# Editing a nanobody against PtsN

Target, the PTS IIA-like nitrogen regulatory protein PtsN from Gammaproteobacteria: MLISDLLSPEKIHCDVHSNSKKRLLELISEELARNSENVSQREIFESLCARERLGSTGLGNGVAIPHGRVKGTDRVEVSFMRLKKPLAFDAIDGEPVDLLFALAVPESCGETHLKLLSQVAEIFSDHELLKELRSADDSGRLLKLLSQARH

Starting nanobody: EVQLVESGGGLVQAGGSLRLFCAASGFPLSNFLMAWLRQAPGKRREWVAYILNPGFIDYADSVRDRFTISRDNAKNTVSLQMNSLKPEDTAIYFCAAQLVVKGVPVEPPKDGIHWGQGTQVTVSS

A model of the two together, with the target as the first chain:
């Protein structure tokens, strides 16, 4: 299962505004719940927050990978968001984040979420790609960049 | 070539502790997401814990608060401290590694995961 197979135009958001980490996680959970009949926004939000309490998902270099396991589904949901203003996210390097790739993963997925986490982390290890993601004019360009990142 | 070798498994009574080790060769562990997974007889393999970097760690709900994953970059090892063991923890435990940086000259495996051979943990009641 590749990250590029999970992306679609409606899952890519640029110029997102949020004043707090909690509000941002709420926005993310709304997006991740949008196409799910069996998992509510509240369940996803609680899962994302529970994961963040173990330690920030801020990876460094302005990137975060909010993620959580959810019951009642066998589908992986993803969303990419670029913030209009970088936001404090308690990242390990102390820098605010402006690029977020979020994942809601079925609880019964075995190693699938590890494969997805590693793909996202590998994509965001590319500093030139991060520069292009930050300068992209619209979500269509963002989608192309993310879909081509794993050659 | 990436090679992972697990050790530290064995037989322990319920309530006891074990520490598993995974020694890696052929690459720095800092370039990988490291994980422990387990497979009990007749069951699907399940993830137990992962570590991407010191602040980026997670655990399966069934082992949270009892197990601790850690990484020693100087020794190129990952360990899993398992406390308060239960018979339900009986399984073969596998170390796994997945590349998380571009440009490292490591041949990827077919499924994208480098596996160790596994080490048996048996918890008697």
């Amino acid at each position: 299962m590749l990250i590029s197979d999970l992306l679609s135009p409606e899952k890519i958001h640029c110029d997102v505004h949020s004043n707090s980490k909690k509000r941002l996680l709420e926005l993310i959970s709304e997006e991740l719940a949008r196409n799910s009949e069996n998992v509510s926004q509240r369940e996803i939000f609680e899962s994302l927050c529970a994961r963040e309490r173990l330690g920030s998902t801020g990876l460094g270099n302005g990137v975060a990978i909010p993620h959580g396991r959810v019951k009642g589904t066998d589908r992986v949901e993803v969303s990419f968001m670029r913030l209009k203003k970088p936001l404090a996210f308690d990242a390990i390097d102390g820098e605010p984040v402006d690029l977020l790739f979020a994942l809601a993963v079925p609880e019964s997925c075995g190693e699938t979420h590890l494969k997805l986490l590693s793909q996202v982390a590998e994509i965001f290890s590319d500093h030139e790609l991060l520069k292009e993601l930050r300068s992209a004019d619209d979500s269509g360009r963002l989608l192309k960049l993310l879909s081509q990142a794993r050659h | 070539e990436v090679q992972l070798v697990e050790s530290g498994g064995g037989l322990v009574q319920a309530g006891g502790s074990l520490r598993l080790f995974c020694a890696a060769s052929g690459f720095p562990l800092s370039n990988f997401l490291m994980a422990w997974l387990r497979q009990a007889p007749g069951k699907r393999r399940e993830w137990v814990a992962y570590i991407l970097n010191p602040g980026f760690i997670d655990y399966a709900d069934s082992v949270r608060d009892r197990f601790t994953i850690s990484r020693d970059n100087a020794k190129n090892t990952v360990s899993l401290q398992m406390n308060s063991l239960k018979p339900e923890d009986t399984a073969i435990y596998f170390c796994a590694a997945q590349l998380v940086v571009k440009g490292v000259p490591v041949e990827p495996p077919k499924d994208g995961i480098h596996w160790g051979q596994g080490t048996q943990v048996t918890v008697s009641s």

The site spanned the target's helical stretch from E111 to S125, nearby D126, and a patch around R51, L59, H67 and R69. The binder's CDR3 lay along the helix, CDR2 covered the patch, and framework residues met target E111 and R69. Numbering is sequential along each chain and follows no antibody scheme.

All structures and binding effects here were computed, not measured, and may be mistaken. Each design was built from and compared with the reference, the best design up to that point.

## 1. G55R/Q98G/K102Y

In the starting binder, G55 grazed target I92, Q98 hydrogen-bonded to target S118, and K102 formed a salt bridge with target D126. Against the target, G55R/Q98G/K102Y made for a far worse predicted binder and was dropped. No reliable pose emerged. Losing the helix contacts may have mattered, but no edit could be singled out.

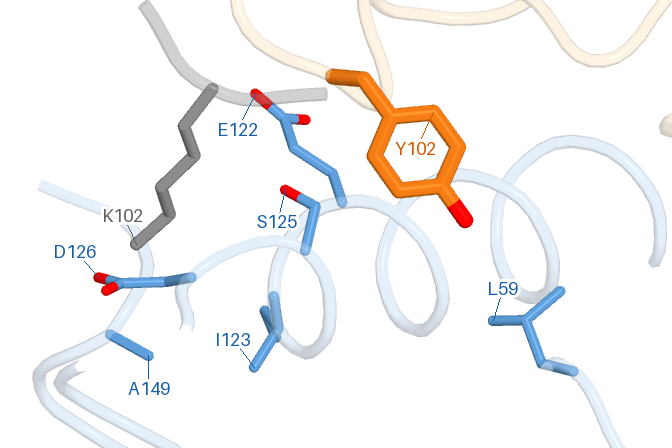
K102Y laid onto the reference pose near target E122 and D126, with the old side chain gray, the new one orange and target residues blue. In every panel, a dashed line is a polar contact in that particular model; some don't hold up in repeat predictions, and the text doesn't count them.

## 2. K102R

Besides pairing with target D126, binder K102 lay against E122 and made a backbone hydrogen bond with S125. Swapped into the reference, K102R left predicted binding about the same and was not kept. Arginine preserved these interactions and also touched target R150, suggesting that either long, positive side chain suited this acidic spot.

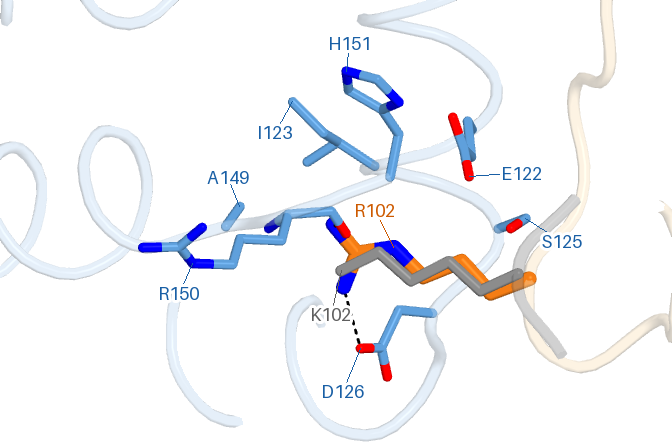
K102R beside target E122, S125, D126 and R150.

## 3. Y50Q/L52W/K102F

Binder Y50 hydrogen-bonded to target R51 and H67, L52 touched target L59, and K102 paired with target D126. Bearing Y50Q/L52W/K102F, the binder was predicted to bind less strongly, and the reference stood.

The pose changed. Q50 bonded to the backbone of target L59, W52 met target L59, I65, L117 and A121, and F102 lay by target R51, H67 and R69. These contacts apparently did not compensate for the original arrangement.

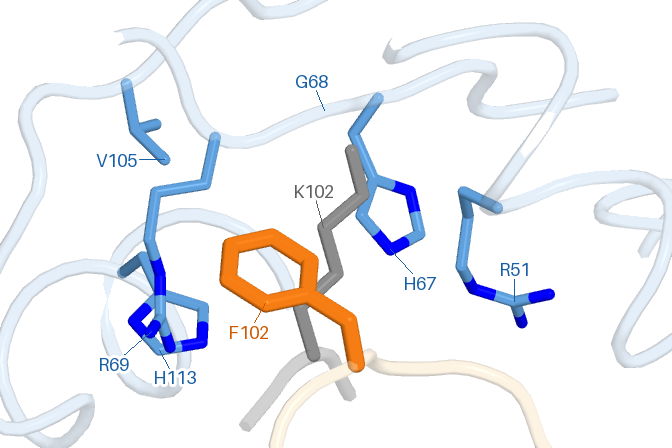
K102F near target R51, H67 and R69, with the old binder laid onto the new pose.

## 4. G55R/K102R/P108S

Binder G55 scarcely reached target I92, K102 paired with target D126, and P108 had no lasting contact. Following G55R/K102R/P108S, predicted binding was enhanced, and this design became the reference.

R55 rested against target I92 and hydrogen-bonded to the backbone of target D90. R102 kept the salt bridge despite the nearby positive charge of target R150, while S108 made no steady contact. Since K102R alone had been neutral, the added reach at position 55 was a plausible cause, though it was not isolated.

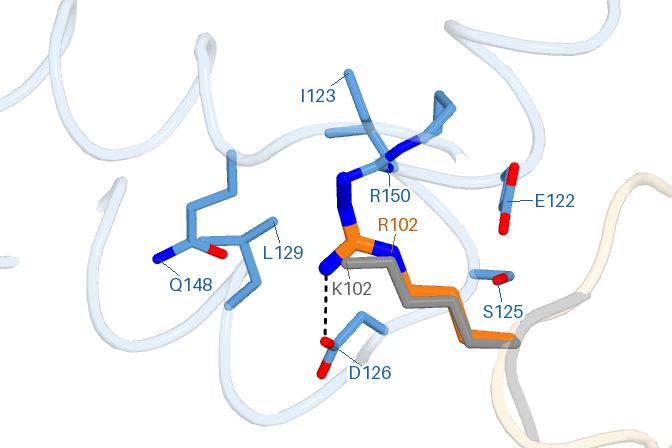
K102R among target E122, S125, D126 and R150.

## 5. R102S

Binder R102 ran along target E122 and paired with D126. R102S made for a much poorer predicted binder and was discarded. The complex could not be modelled with confidence. Serine is short and uncharged, so it probably gave up both the packing and the salt bridge.

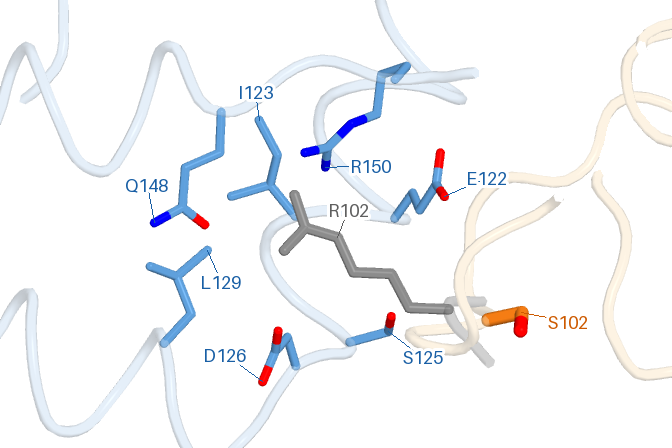
R102S overlaid on the reference pose near target E122, S125 and D126.

## 6. V100T

Binder V100 sat against the small target helix residues S118 and A121. Introduced into the reference, V100T severely impaired predicted binding and was rejected. No dependable pose remained. Threonine is close to valine in shape, so the likely cost was burying a hydroxyl where a methyl group had fitted.

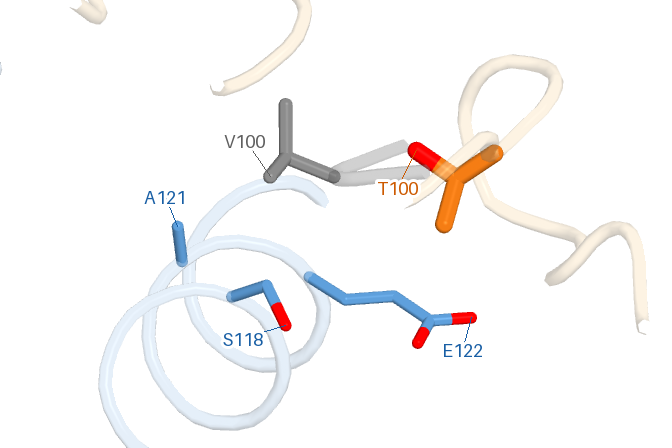
V100T placed on the reference pose beside target S118 and A121.

## 7. R55T/F56H/D58R

Binder R55 touched target I92, F56 covered target T57, L59, I65 and H67, and D58 formed salt bridges with target R51 and R69. Bearing R55T/F56H/D58R, the binder was expected to bind far less strongly, so the reference stayed. Its placement was uncertain. An arginine facing the target's arginines suggested repulsion, although the other edits may have contributed.

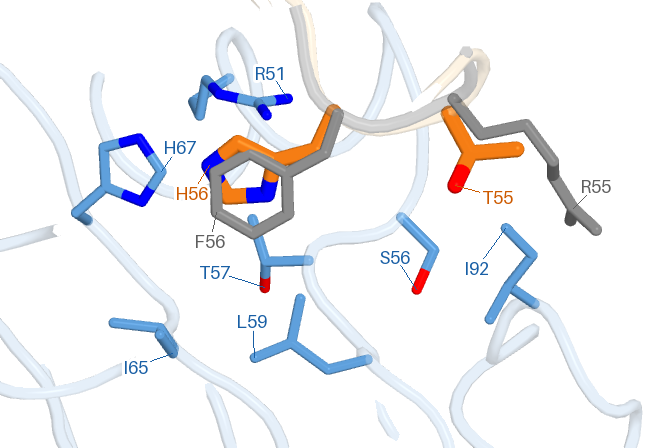
F56H and R55T laid onto the reference pose near target T57, L59, H67 and I92.

## 8. L33F/V100L/I113V

Binder L33 brushed target L114, L117 and S118, V100 met target S118 and A121, and I113 leaned on target K115. Following L33F/V100L/I113V, computed binding was sharply reduced, and the edits were dropped. No convincing pose was found. The larger residues at 33 and 100 may have crowded the helix.

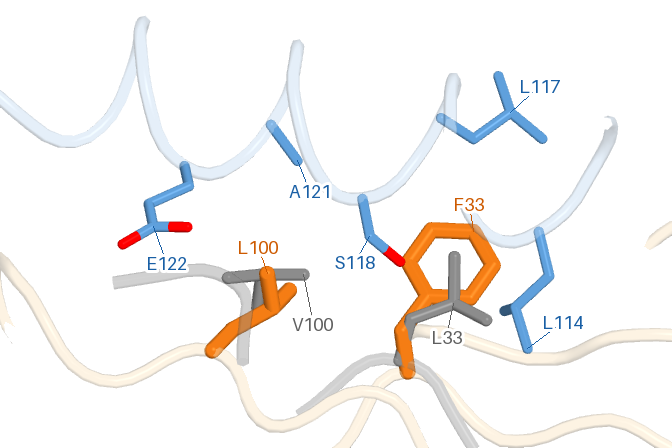
V100L and L33F with target L114, L117, S118 and A121.

## 9. F56L/G112T/I113T

Binder F56 covered the target's L59 patch, G112 had no stable contact, and I113 touched target K115. F56L/G112T/I113T made for a far weaker binder in the prediction and was not retained. Without a trustworthy pose the cause stayed open, with reduced nonpolar packing and an altered CDR3 backbone both possible.

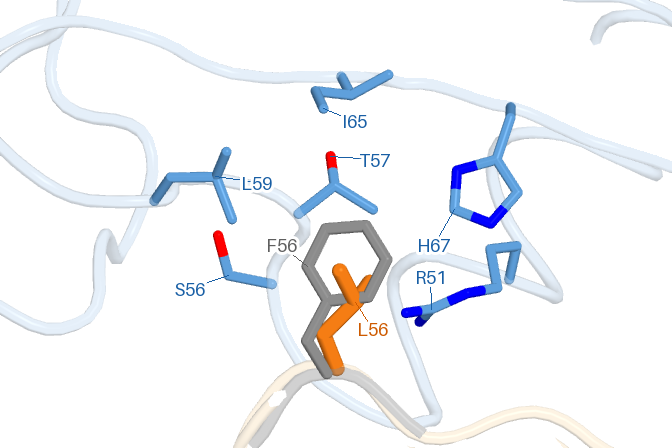
F56L superimposed on the reference pose by target T57, L59, I65 and H67.

## 10. D58Y

Binder D58 paired its carboxylate with target R51 and R69. Swapped into the reference, D58Y greatly weakened predicted binding and was set aside. The binder could not be placed reliably. A bulky, neutral ring presumably could not replace a compact negative charge between the arginines.

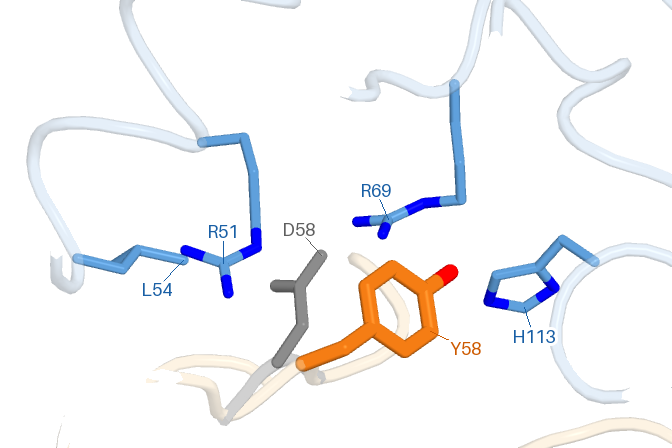
D58Y laid onto the reference pose near target R51, L54 and R69.

## 11. R102I

Binder R102 offered target E122 and D126 both a long aliphatic stem and a positive tip. With R102I, the binder was predicted to bind much less strongly, and arginine stayed. No well-defined pose resulted. Together with R102S, this suggested that the position needed reach and charge, which hydrophobic bulk could not supply.

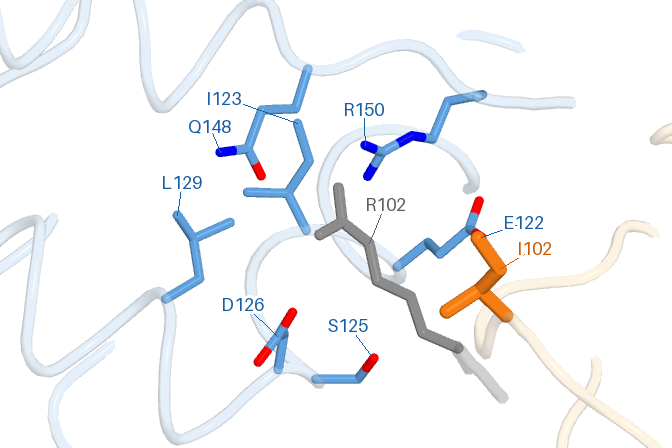
R102I overlaid on the reference pose beside target E122, I123 and D126.

## 12. Y50M/I57D/D111W

Binder Y50 bonded to target R51 and H67 while resting on L114 and L117. Binder I57 only skimmed target R51 and L54, as D111 did target K115. Following Y50M/I57D/D111W, predicted binding fell steeply, and the reference was unchanged. The pose was unresolved. Methionine cannot reproduce tyrosine's hydroxyl bonds, a possible cause that could not be separated from the other edits.

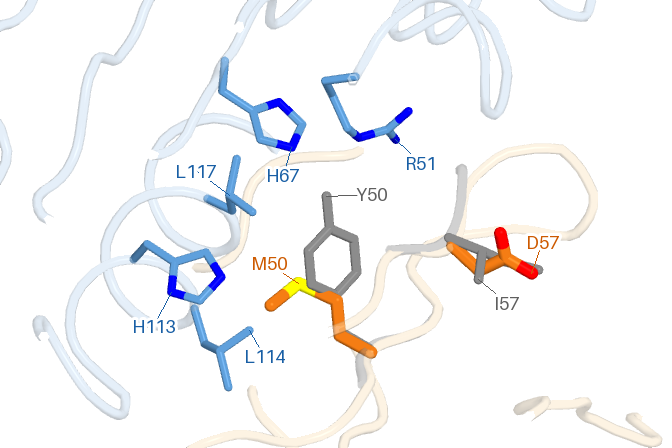
Y50M and I57D placed on the reference pose near target R51, H67, L114 and L117.

## 13. Q98L

Binder Q98 lay against target L114, K115 and S118, hydrogen-bonding to the serine. Q98L made for a better predicted binder and was carried forward in the new reference.

Leucine kept the same neighbours without that hydrogen bond, and binder R55 also lost its bond to target D90. Nonpolar packing against target L114 and the stem of K115 probably outweighed these losses.

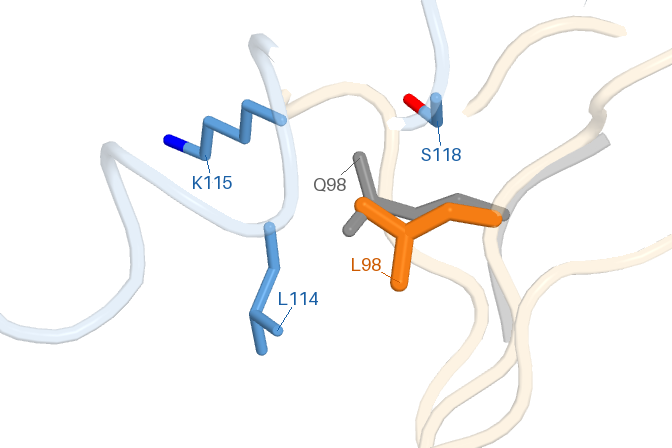
Q98L against target L114, K115 and S118.

## 14. F56M

Binder F56 now contacted target T57, L59 and H67. Placed in the reference, F56M did not appreciably alter predicted binding and was not adopted.

M56 retained only target T57. Binder L52 lost touch with target L59, as did W115 with target E111, while R55 regained its bond to target D90. That bond may have offset the thinner packing, but the contacts did not clearly explain the tie.

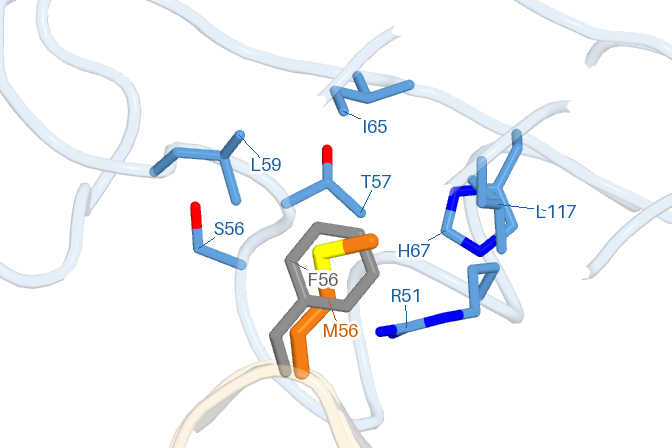
F56M near target T57, L59 and H67.

## 15. Y50M/R102H/I113D

Binder Y50 bonded to target R51 and H67, R102 paired with target D126, and I113 touched target E111 and K115. Carrying Y50M/R102H/I113D, the binder was expected to bind far more weakly and was discarded. No credible pose was obtained. Lost tyrosine bonds, a mostly neutral histidine and a new acid near target E111 could each have contributed.

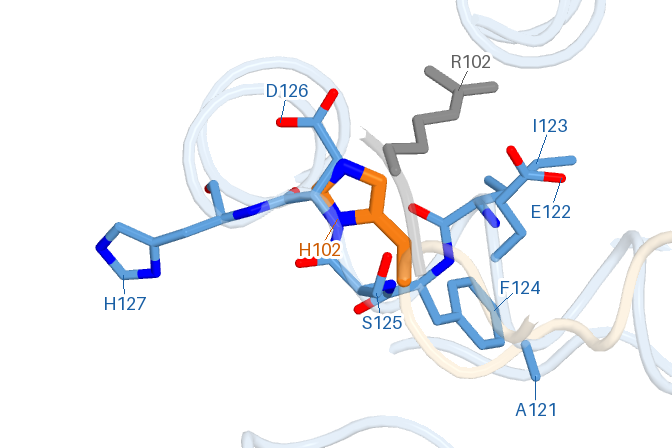
R102H laid onto the reference pose by target E122, S125 and D126.

## 16. R55Y

Binder R55 rested on target I92. Following R55Y, predicted binding was essentially unaltered, and the reference kept arginine. Tyrosine also lay against I92, and binder F56 gained contact with target L117. Reaching I92 therefore seemed more relevant here than carrying a charge.

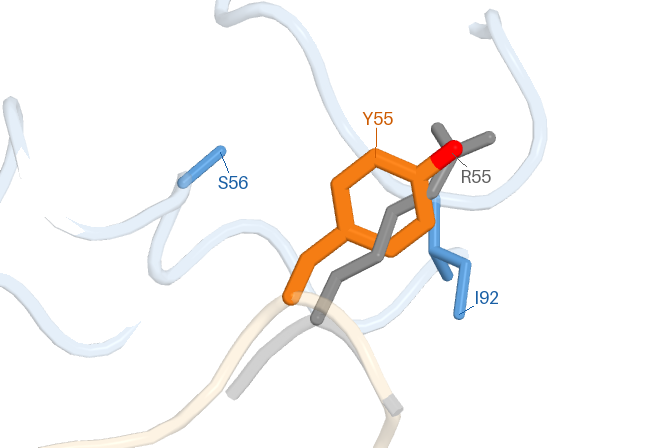
R55Y beside target S56 and I92.

## 17. F56S/D58E/L98Q

Binder F56 covered target T57, L59 and H67, D58 paired with target R51 and R69, and L98 met target L114, K115 and S118. F56S/D58E/L98Q made for a far worse predicted binder and was rejected. It had no reliable pose. L98Q reversed an earlier gain, but glutamine had supported a defined pose before, so the lost ring or the longer acid probably added to the damage.

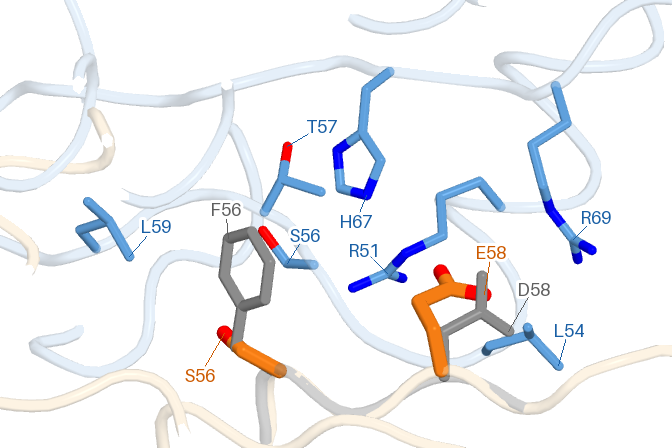
F56S and D58E overlaid on the reference pose near target R51, L59, H67 and R69.

## The final design

Design 13 was the best overall. It carried G55R/Q98L/K102R/P108S, had a confidently modelled interface, and was predicted to bind far better than the starting nanobody.

Final sequence: EVQLVESGGGLVQAGGSLRLFCAASGFPLSNFLMAWLRQAPGKRREWVAYILNPRFIDYADSVRDRFTISRDNAKNTVSLQMNSLKPEDTAIYFCAALLVVRGVPVESPKDGIHWGQGTQVTVSS

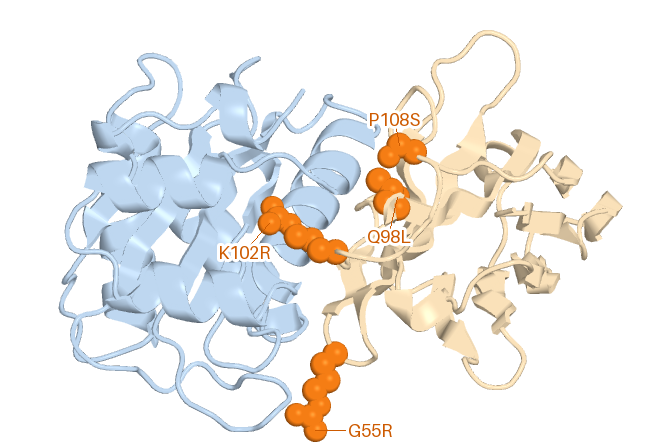
The final complex, with the target pale blue, the binder pale orange and side chains that differ from the start as orange spheres.

## What PtsN wants from a binder

Along the target helix, the predictions favored nonpolar binder residues: leucine at 98 against target L114 and K115, and valine at 100 against target S118 and A121. Binder position 102 called for lysine or arginine to reach target D126.

In CDR2, they favored aspartate at 58 between target R51 and R69, phenylalanine or methionine at 56, and possibly a large side chain at 55 to reach target I92. Binder Y50 and I113 seemed worth keeping, although they were only changed alongside other residues. Framework contacts, including binder R45 with target E111 and binder D61 with target R69, went untested.

The predictions argued most directly against a short, uncharged residue at binder position 102, a polar one at 100, and trading the acid at 58 for a bulky neutral ring.